Side-chain replacements in a nanobody against a RelE/ParE family toxin

How can a binder cover nonpolar side chains that lie among arginines, whose charges need water or a partner? That is the problem posed by this site, formed by helices and a strand of a type II toxin-antitoxin system RelE/ParE family toxin from Bradyrhizobium. All structures and effects on binding described here come from calculation, not experiment.

Target sequence: MRPVKLRFAPRARNDIDDIHEYIAERNKRAATAVVRQIRLTCELLARYPRLGRETDMPEVKVFPTSRYPYLIYHRITEQEIIIIHVRDGRRDTPKAGELGT

Starting nanobody (VHH): DVQLVESGGGLVQPGGSLRLSCAASGFNAYLYRMGWFRQAPGKEREFIGAISSDGSDTYYAISERGRFTISRDNSKNTLYLQMNSLRPEDTAVYYCAAIFLLANTYTDPEDYFYWGQGTLVTVSS

Computed backbone of the complex, before any changes:
């Protein structure tokens, strides 16, 4: 199945940058592995956009990474999937006001 | 602050060669792929090619014909475009640009977030 276009909102880019920088200060190999897992998960969602589960927020879905505890919040249109937020799944669930568009 | 600064443009005769440079700063280079575009007068920006964040993979436009080579020196955070066998059709402003590594397309200029101001290449006798 051909993947839809995968895009990243500014918040999600900052989230991934922050995750990478935080881990890389202590372990560059681990930082690379975490980013690779996030990338693979986003690519999977671009190929199979129905995998995400619904959230309380309209049009926002969430899907976890498999080896790390990250949650990938995203929106889907006919032409693209937009990654809007990436966060540690062991933290409290974000409220609607904390997720931008 | 992110800055991309191209240099190395100028006037060159047909058949000649030119090497362009792009000095980059102010972003996490691991998370960005770099690309080259050009824009001839009256035309839309055209993808030339891109290179991965670690420099190990390069991608070129199908119509490129092997005359252009992209390379990257991460110790200097500098991107290069070697252009050989130049033709008058290569006359354009040449831009370097950066796109988020995790994007799944890299040929559309609308997906690139950071752009240099460009350097003019004129191929004329």
């Amino acid at each position: 199945m051909r993947p839809v276009k995968l895009r990243f909102a500014p918040r999600a880019r900052n989230d991934i940058d922050d995750i990478h920088e935080y881990i890389a200060e202590r372990n560059k190999r681990a930082a690379t592995a975490v980013v690779r897992q996030i990338r693979l998960t986003c690519e999977l969602l671009a190929r199979y956009p129905r995998l995400g589960r619904e959230t309380d927020m309209p049009e926002v879905k969430v899907f976890p990474t498999s080896r790390y505890p990250y949650l990938i919040y995203h929106r889907i249109t006919e032409q693209e999937i937009i990654i809007i937020h990436v966060r540690d799944g062991r933290r409290d669930t974000p409220k609607a006001g904390e997720l931008g568009t | 602050d992110v800055q991309l600064v191209e240099s190395g443009g100028g006037l060159v005769q047909p058949g000649g060669s030119l090497r362009l440079s792009c000095a980059a700063s102010g972003f996490n280079a691991y998370l960005y792929r770099m690309g080259w575009f050009r824009q001839a007068p009256g035309k839309e920006r055209e993808f030339i090619g891109a290179i991965s964040s670690d420099g190990s993979d390069t991608y070129y436009a199908i119509s490129e014909r092997g005359r252009f080579t992209i390379s990257r020196d991460n110790s200097k955070n500098t991107l290069y475009l070697q252009m050989n066998s130049l033709r008058p059709e290569d006359t354009a402003v040449y831009y370097c640009a950066a796109i988020f590594l995790l994007a799944n397309t890299y040929t559309d200029p609308e997906d690139y977030f950071y752009w240099g101001q460009g350097t003019l290449v004129t191929v004329s006798s």

Numbering runs sequentially along each chain, without an antibody scheme, and residues belong to the binder unless marked as the target's. At the start, the CDR1 loop lies against the target's helices, while CDR3 spans helices and strand. Each variant is made from, and compared with, the best design so far, called the working design.

1. What happens on changing Asp57 to Glu, at a CDR2 position with no lasting target contact?

Prediction: Computed binding is essentially unchanged, and Asp57 stays. Glutamate carries the same charge on a longer arm, but it finds no partner either.

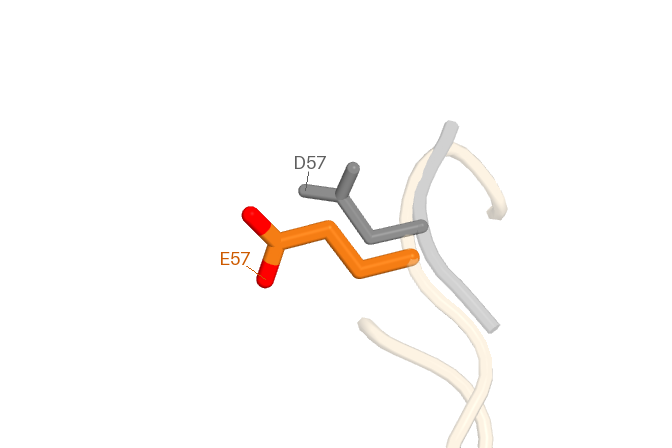
Asp57 to Glu, with the old side chain gray and the new one orange; target residues, blue in other close-ups, are too distant to appear. Each close-up shows one of several predicted models, with close polar atoms joined by dashes; the text goes by what most predictions agree on, which may be fewer bonds.

2. Phe113 in CDR3 rests against target Arg13. What comes of changing Phe113 to Asp?

Prediction: The variant is expected to be a stronger binder and becomes the working design. Asp113 still lies against target Arg13 and now forms a salt bridge with it. Pairing that charge probably outweighs the loss of both the ring and a salt bridge between Asp108 and target Lys5.

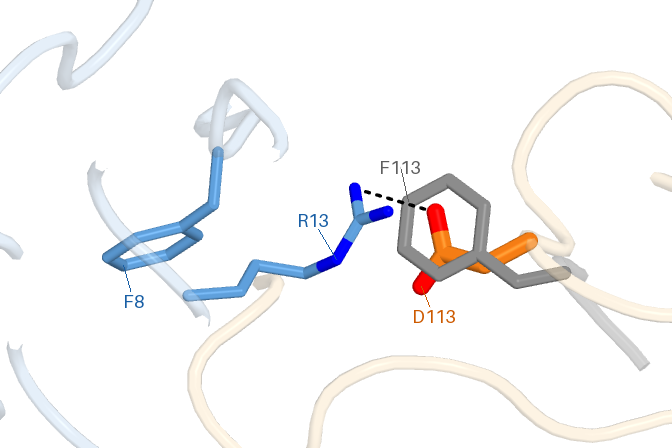
Phe113 to Asp, beside target Phe8 and Arg13.

3. Asn28 in CDR1 hydrogen-bonds to target Asp17 and His20. How does Asn28 to His fare?

Prediction: Computed binding goes down sharply, so Asn28 is kept. The binder can no longer be placed reliably. A plausible reason is that the bulkier ring cannot reproduce the amide's hydrogen-bond geometry.

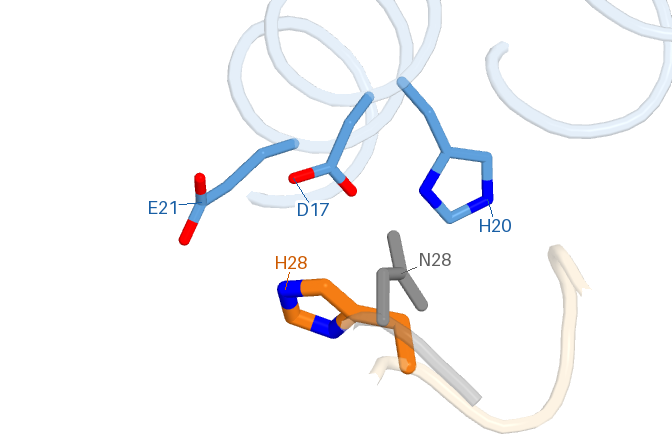
Asn28 to His, with target Asp17, His20 and Glu21.

4. Tyr30 in CDR1 leans on target His20, while Ser53 in CDR2 has no regular partner. What follows from Tyr30 to Asn together with Ser53 to Phe?

Prediction: The calculation favors the pair, and both are carried forward. The binder shifts, leaving Asn30 without a steady contact and setting Phe53 against target Thr32, Val35 and Arg36. Asp54 now meets target Thr32 and forms a salt bridge with target Arg36. Leu31 gains contact with target His20 as Asn28 loses its bond there, and Leu102 leaves target Ile38 and Arg39. Bringing CDR2 onto the helix may explain the gain, though neither replacement is tested alone.

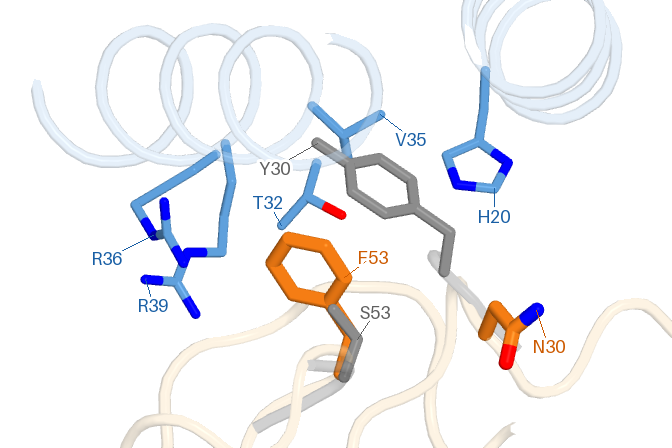
Ser53 to Phe and Tyr30 to Asn, with the old binder overlaid on the new pose near target His20, Thr32, Val35, Arg36 and Arg39.

5. Asp54 touches target Thr32 and pairs with target Arg36, and Asp113 pairs with target Arg13. What is the effect of Asp54 to Trp plus Asp113 to His?

Prediction: A much weaker binder is expected, and both aspartates stay. Trp54 and His113 still touch target Thr32 and Arg13, respectively, but the salt bridges vanish. The binder also moves, drawing Phe53 off target Val35 and Arg36. Lost charge pairing is the likely cause, with each replacement's share unknown.

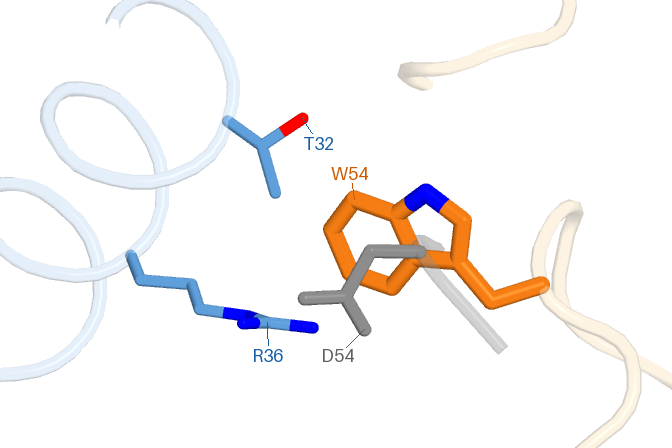
Asp54 to Trp, near target Thr32 and Arg36.

6. What about Asp54 to Tyr alone, starting from the same contacts with target Thr32 and Arg36?

Prediction: The calculation strongly disfavors it, and Asp54 remains. Tyr54 keeps touching target Thr32 and adds a hydrogen bond to target His20, but a neutral phenol cannot form the salt bridge. Phe53 and Leu101 also lose target Val35. The new bond apparently cannot repay these losses.

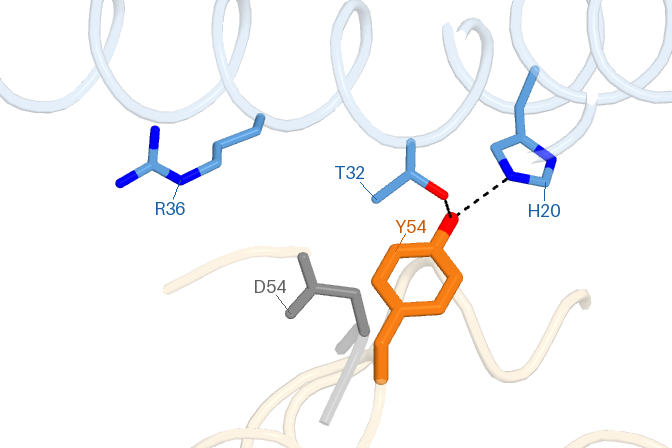
Asp54 to Tyr, with target His20, Thr32 and Arg36.

7. Ser56 in CDR2 grazes target Arg36, whereas Leu101 in CDR3 nestles among target Phe8, Ile16, Val35 and Arg39. How do Ser56 to Tyr and Leu101 to His act together?

Prediction: Computed binding falls steeply, and neither is adopted. No dependable arrangement of the complex emerges. A polar histidine may suit the leucine's largely nonpolar surroundings poorly, but the added bulk at position 56 could also contribute.

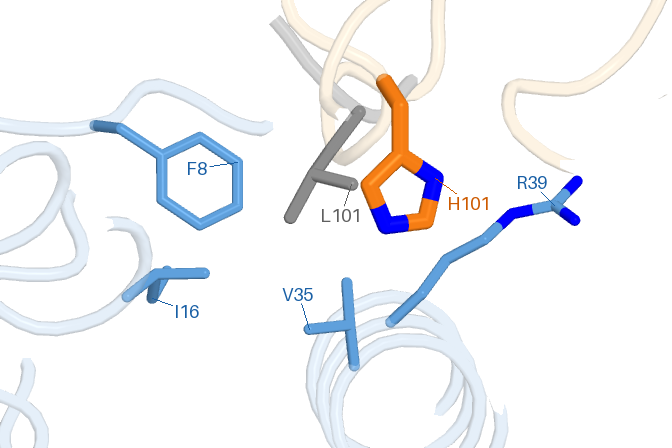
Leu101 to His, among target Phe8, Ile16, Val35 and Arg39.

8. Phe100 in CDR3 sits against target Phe8, Arg13 and Ile16. What does Phe100 to Asn do?

Prediction: This is expected to be a far weaker binder, so Phe100 stays. The binder's position becomes uncertain. A small polar amide presumably cannot cover the hydrophobic surface that the phenyl ring buries.

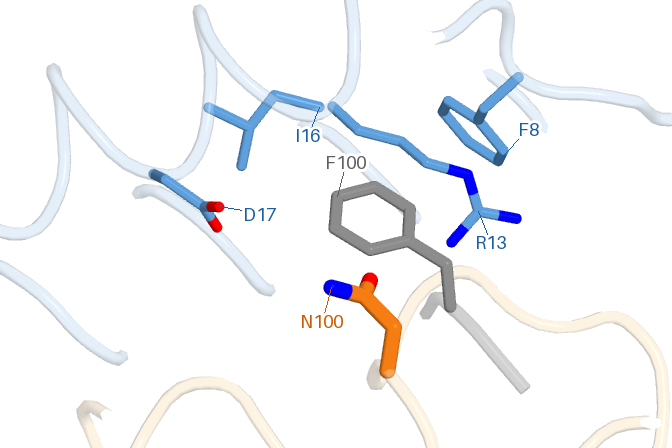
Phe100 to Asn, with target Phe8, Arg13, Ile16 and Asp17.

9. Tyr106 in CDR3 brushes target Val4, Lys5 and Leu6. Where does Tyr106 to Asp lead?

Prediction: Computed binding holds about level, and the working design is unchanged. Asp106 only skims target Lys5, while Phe53 picks up target Arg39. Opposite charges are near each other here without forming a salt bridge.

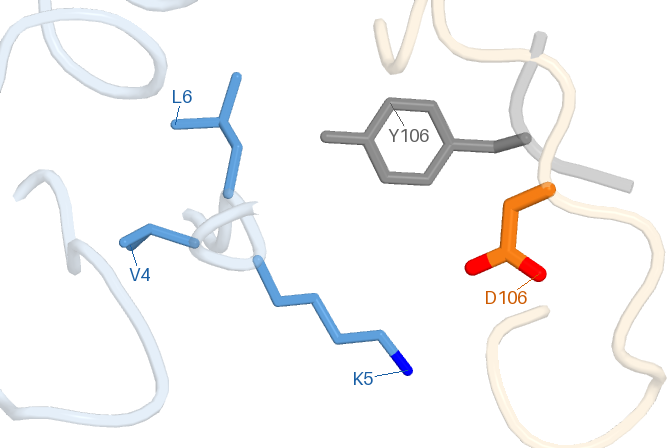
Tyr106 to Asp, beside target Val4, Lys5 and Leu6.

10. Arg33 in CDR1 has no persistent contact with the target. What results from Arg33 to Ile?

Prediction: Computed binding goes up, and Ile33 joins the working design. It has no target partner either, but Phe53 and Leu102 gain contact with target Arg39, and Asn28 regains its bond to target His20. Asp54 loses target Thr32, and Leu101 loses target Val35. Arg33 lies near target Arg39 in the starting design, so relief of charge repulsion is a possible explanation.

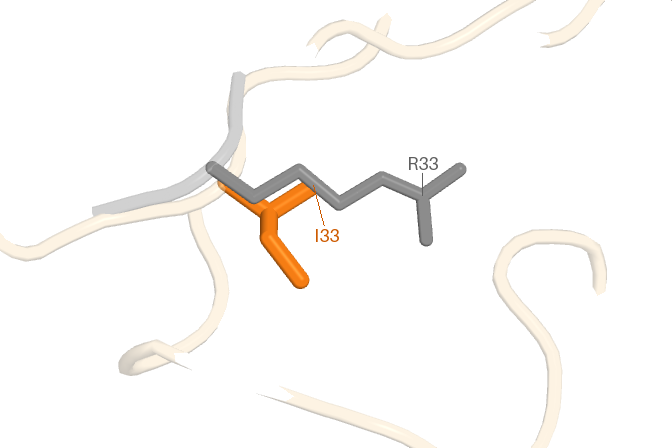
Arg33 to Ile, with no target residue near enough to show.

11. Ala29 in CDR1 also lacks a steady partner. Does Ala29 to Val make a difference?

Prediction: The calculation has no clear preference, and Ala29 is retained. Neighboring Asn30 comes against target His20, but the valine itself does not engage the target, so its extra carbons probably add little.

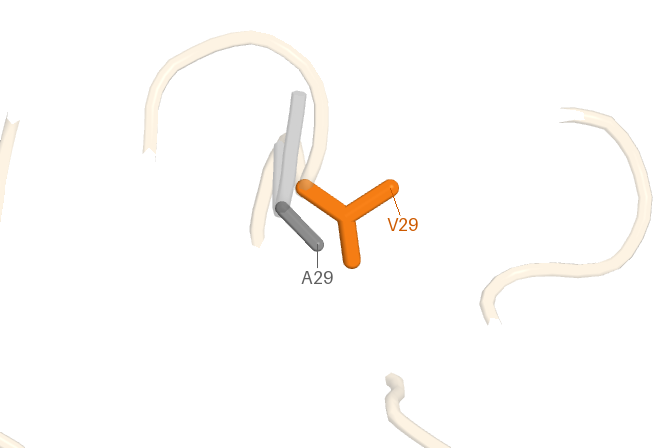
Ala29 to Val, with no target residue in drawing range.

12. With Phe100 lying against target Phe8, Arg13 and Ile16, how does Phe100 to Tyr compare?

Prediction: It is heavily disfavored by the calculation, and phenylalanine stays. Tyr100 keeps target Phe8 and Arg13 and hydrogen-bonds to the latter's backbone, but loses target Ile16. Leu102 also parts from target Cys42. Accommodating the hydroxyl may pull the ring from its nonpolar seat, which fits the poor result for polar asparagine.

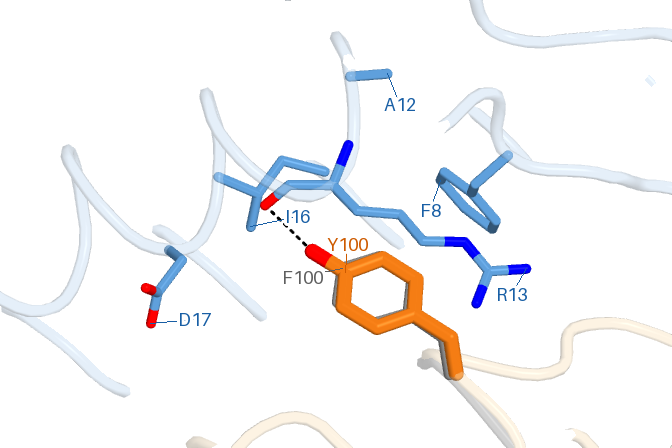
Phe100 to Tyr, with target Phe8, Ala12, Arg13, Ile16 and Asp17.

13. Asp54 and Asp113 form salt bridges with target Arg36 and Arg13, respectively. What if Asp54 to Glu is combined with Asp113 to Trp?

Prediction: Computed binding drops a long way, and both aspartates are kept. The complex has no trustworthy pose to inspect. Tryptophan removes a charge and adds bulk, while glutamate moves a charge outward, and either could be responsible.

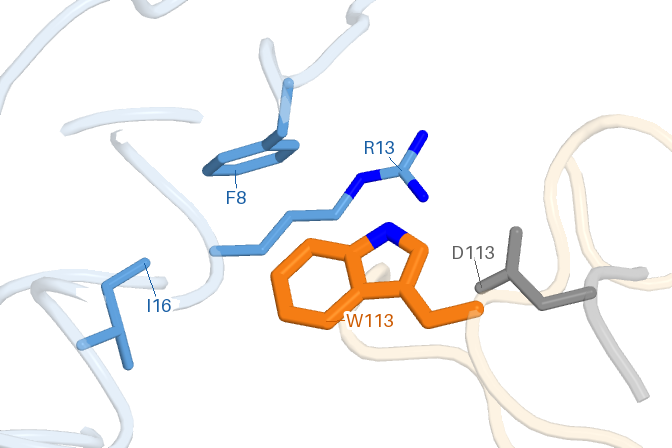
Asp113 to Trp, near target Phe8, Arg13 and Ile16.

14. Phe53 lies across target Val35, Arg36 and Arg39. What is the outcome of Phe53 to Tyr?

Prediction: The variant is expected to bind much more weakly, so Phe53 remains. Tyr53 keeps those neighbors and hydrogen-bonds to the backbone of target Arg36, but Asp54 loses its salt bridge to that residue. Leu102 also loses target Cys42, and Asn104 loses target Lys5. The hydroxyl seems to be satisfied at the expense of more useful interactions.

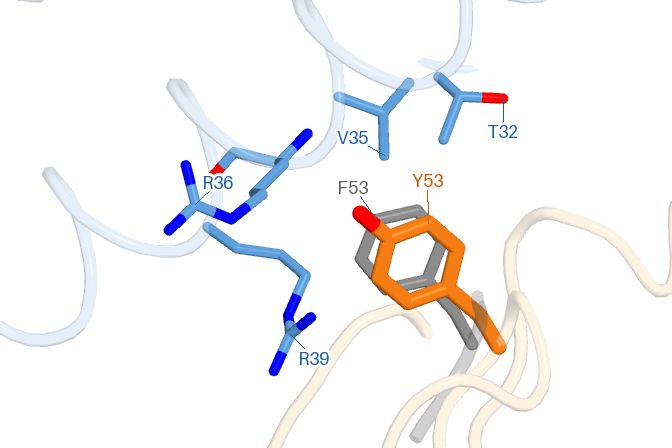
Phe53 to Tyr, with target Thr32, Val35, Arg36 and Arg39.

15. Tyr106 has no consistent target contact in the current working design. What does Tyr106 to Ile bring?

Prediction: It is favored by the calculation and carried forward. Ile106 makes no steady contact either. Asp54 regains target Thr32, while Leu102 loses target Cys42 and Asp111 loses its salt bridge with target Lys5. These contacts do not explain the gain.

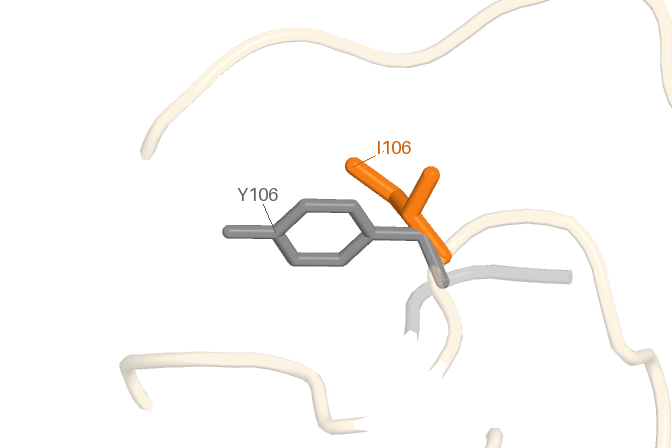
Tyr106 to Ile, with no target residue close enough to appear.

16. Tyr32 in CDR1 makes only glancing contact with target Arg13. How does the design respond to Tyr32 to Val?

Prediction: Computed binding goes down greatly, and Tyr32 is kept. The binder finds no well-defined position. So light a contact hardly accounts for this, and the ring may instead support the binder's own loops.

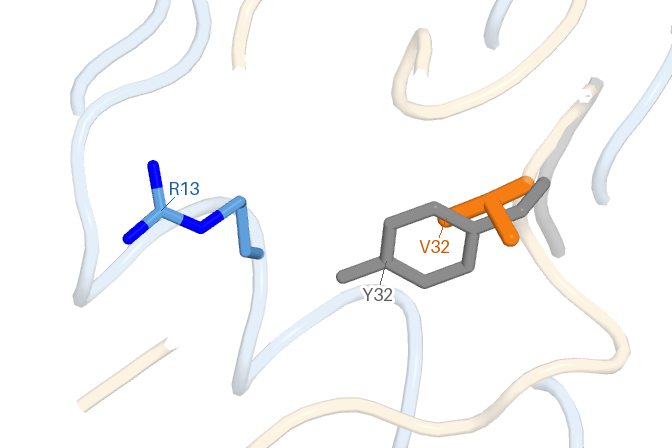
Tyr32 to Val, near target Arg13.

17. Leu101 now presses against target Phe8 and Arg39. What happens with Leu101 to Thr?

Prediction: A far weaker binder is expected, and Leu101 stays. Thr101 trades those contacts for a hydrogen bond to the backbone of target Leu6, while Asn104 loses its own bond there. Leu102 also leaves target Phe8, though Asp111 pairs with target Lys5 again. Threonine is probably too short and polar to fill the leucine's place.

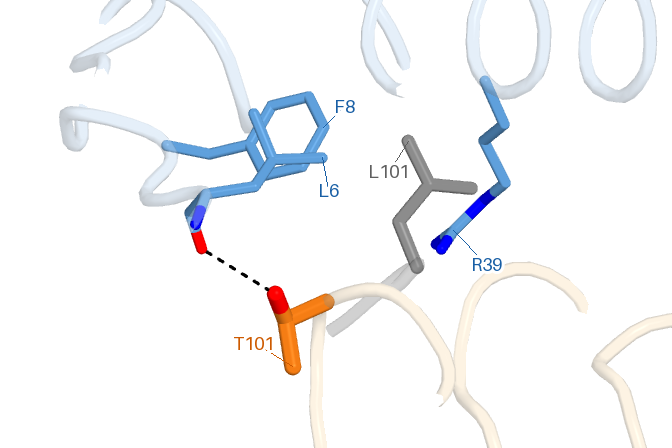
Leu101 to Thr, with the old binder overlaid on the new pose beside target Leu6, Phe8 and Arg39.

18. Asp111 in CDR3 has no stable target partner in the working design. What is the effect of Asp111 to Gly?

Prediction: Computed binding stays about the same, and Asp111 is retained. Glycine makes no steady contact either, which suggests that this side chain contributes little to the interface.

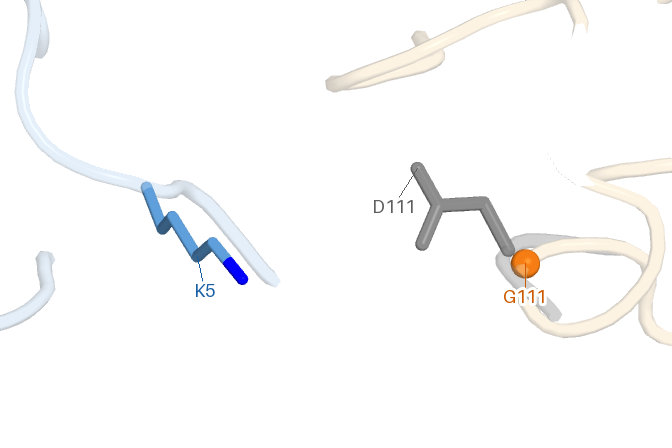
Asp111 to Gly, near target Lys5.

The best design overall combines Tyr30 to Asn, Arg33 to Ile, Ser53 to Phe, Tyr106 to Ile and Phe113 to Asp. It is expected to be a much stronger binder than the start, and its interface is modelled with confidence.

Final sequence: DVQLVESGGGLVQPGGSLRLSCAASGFNANLYIMGWFRQAPGKEREFIGAISFDGSDTYYAISERGRFTISRDNSKNTLYLQMNSLRPEDTAVYYCAAIFLLANTITDPEDYDYWGQGTLVTVSS

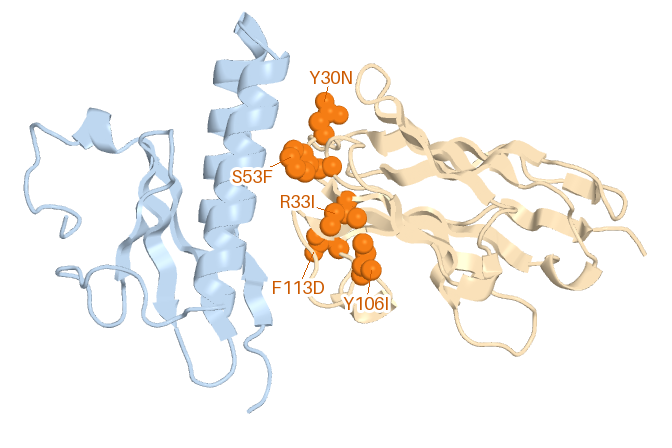
The final complex, with the target pale blue, the binder pale orange and side chains that differ from the start as orange spheres.

What does this target want from a binder? The predictions favor a nonpolar center flanked by acidic partners for the target's arginines. Phe100, Leu101 and Leu102 gather around target Phe8, Leu31 covers target Ile16 and Val35, and Phe53 lies along the helix bearing target Val35, Arg36 and Arg39. Asp54 and Asp113 pair with target Arg36 and Arg13. Small amides supply hydrogen bonds, from Asn28 to target Asp17 and His20 and from Asn104 to the backbone of target Leu6. Among positions with little direct contact, the calculation prefers tyrosine at 32 and isoleucine at 33 and 106.

The predictions argue against small polar residues at binder positions 100 and 101, histidine at 28, and aromatic rings in place of the salt-bridging aspartates. They also disfavor tyrosine for phenylalanine at 53 and 100, where a new hydrogen bond comes with lost packing or charge pairing.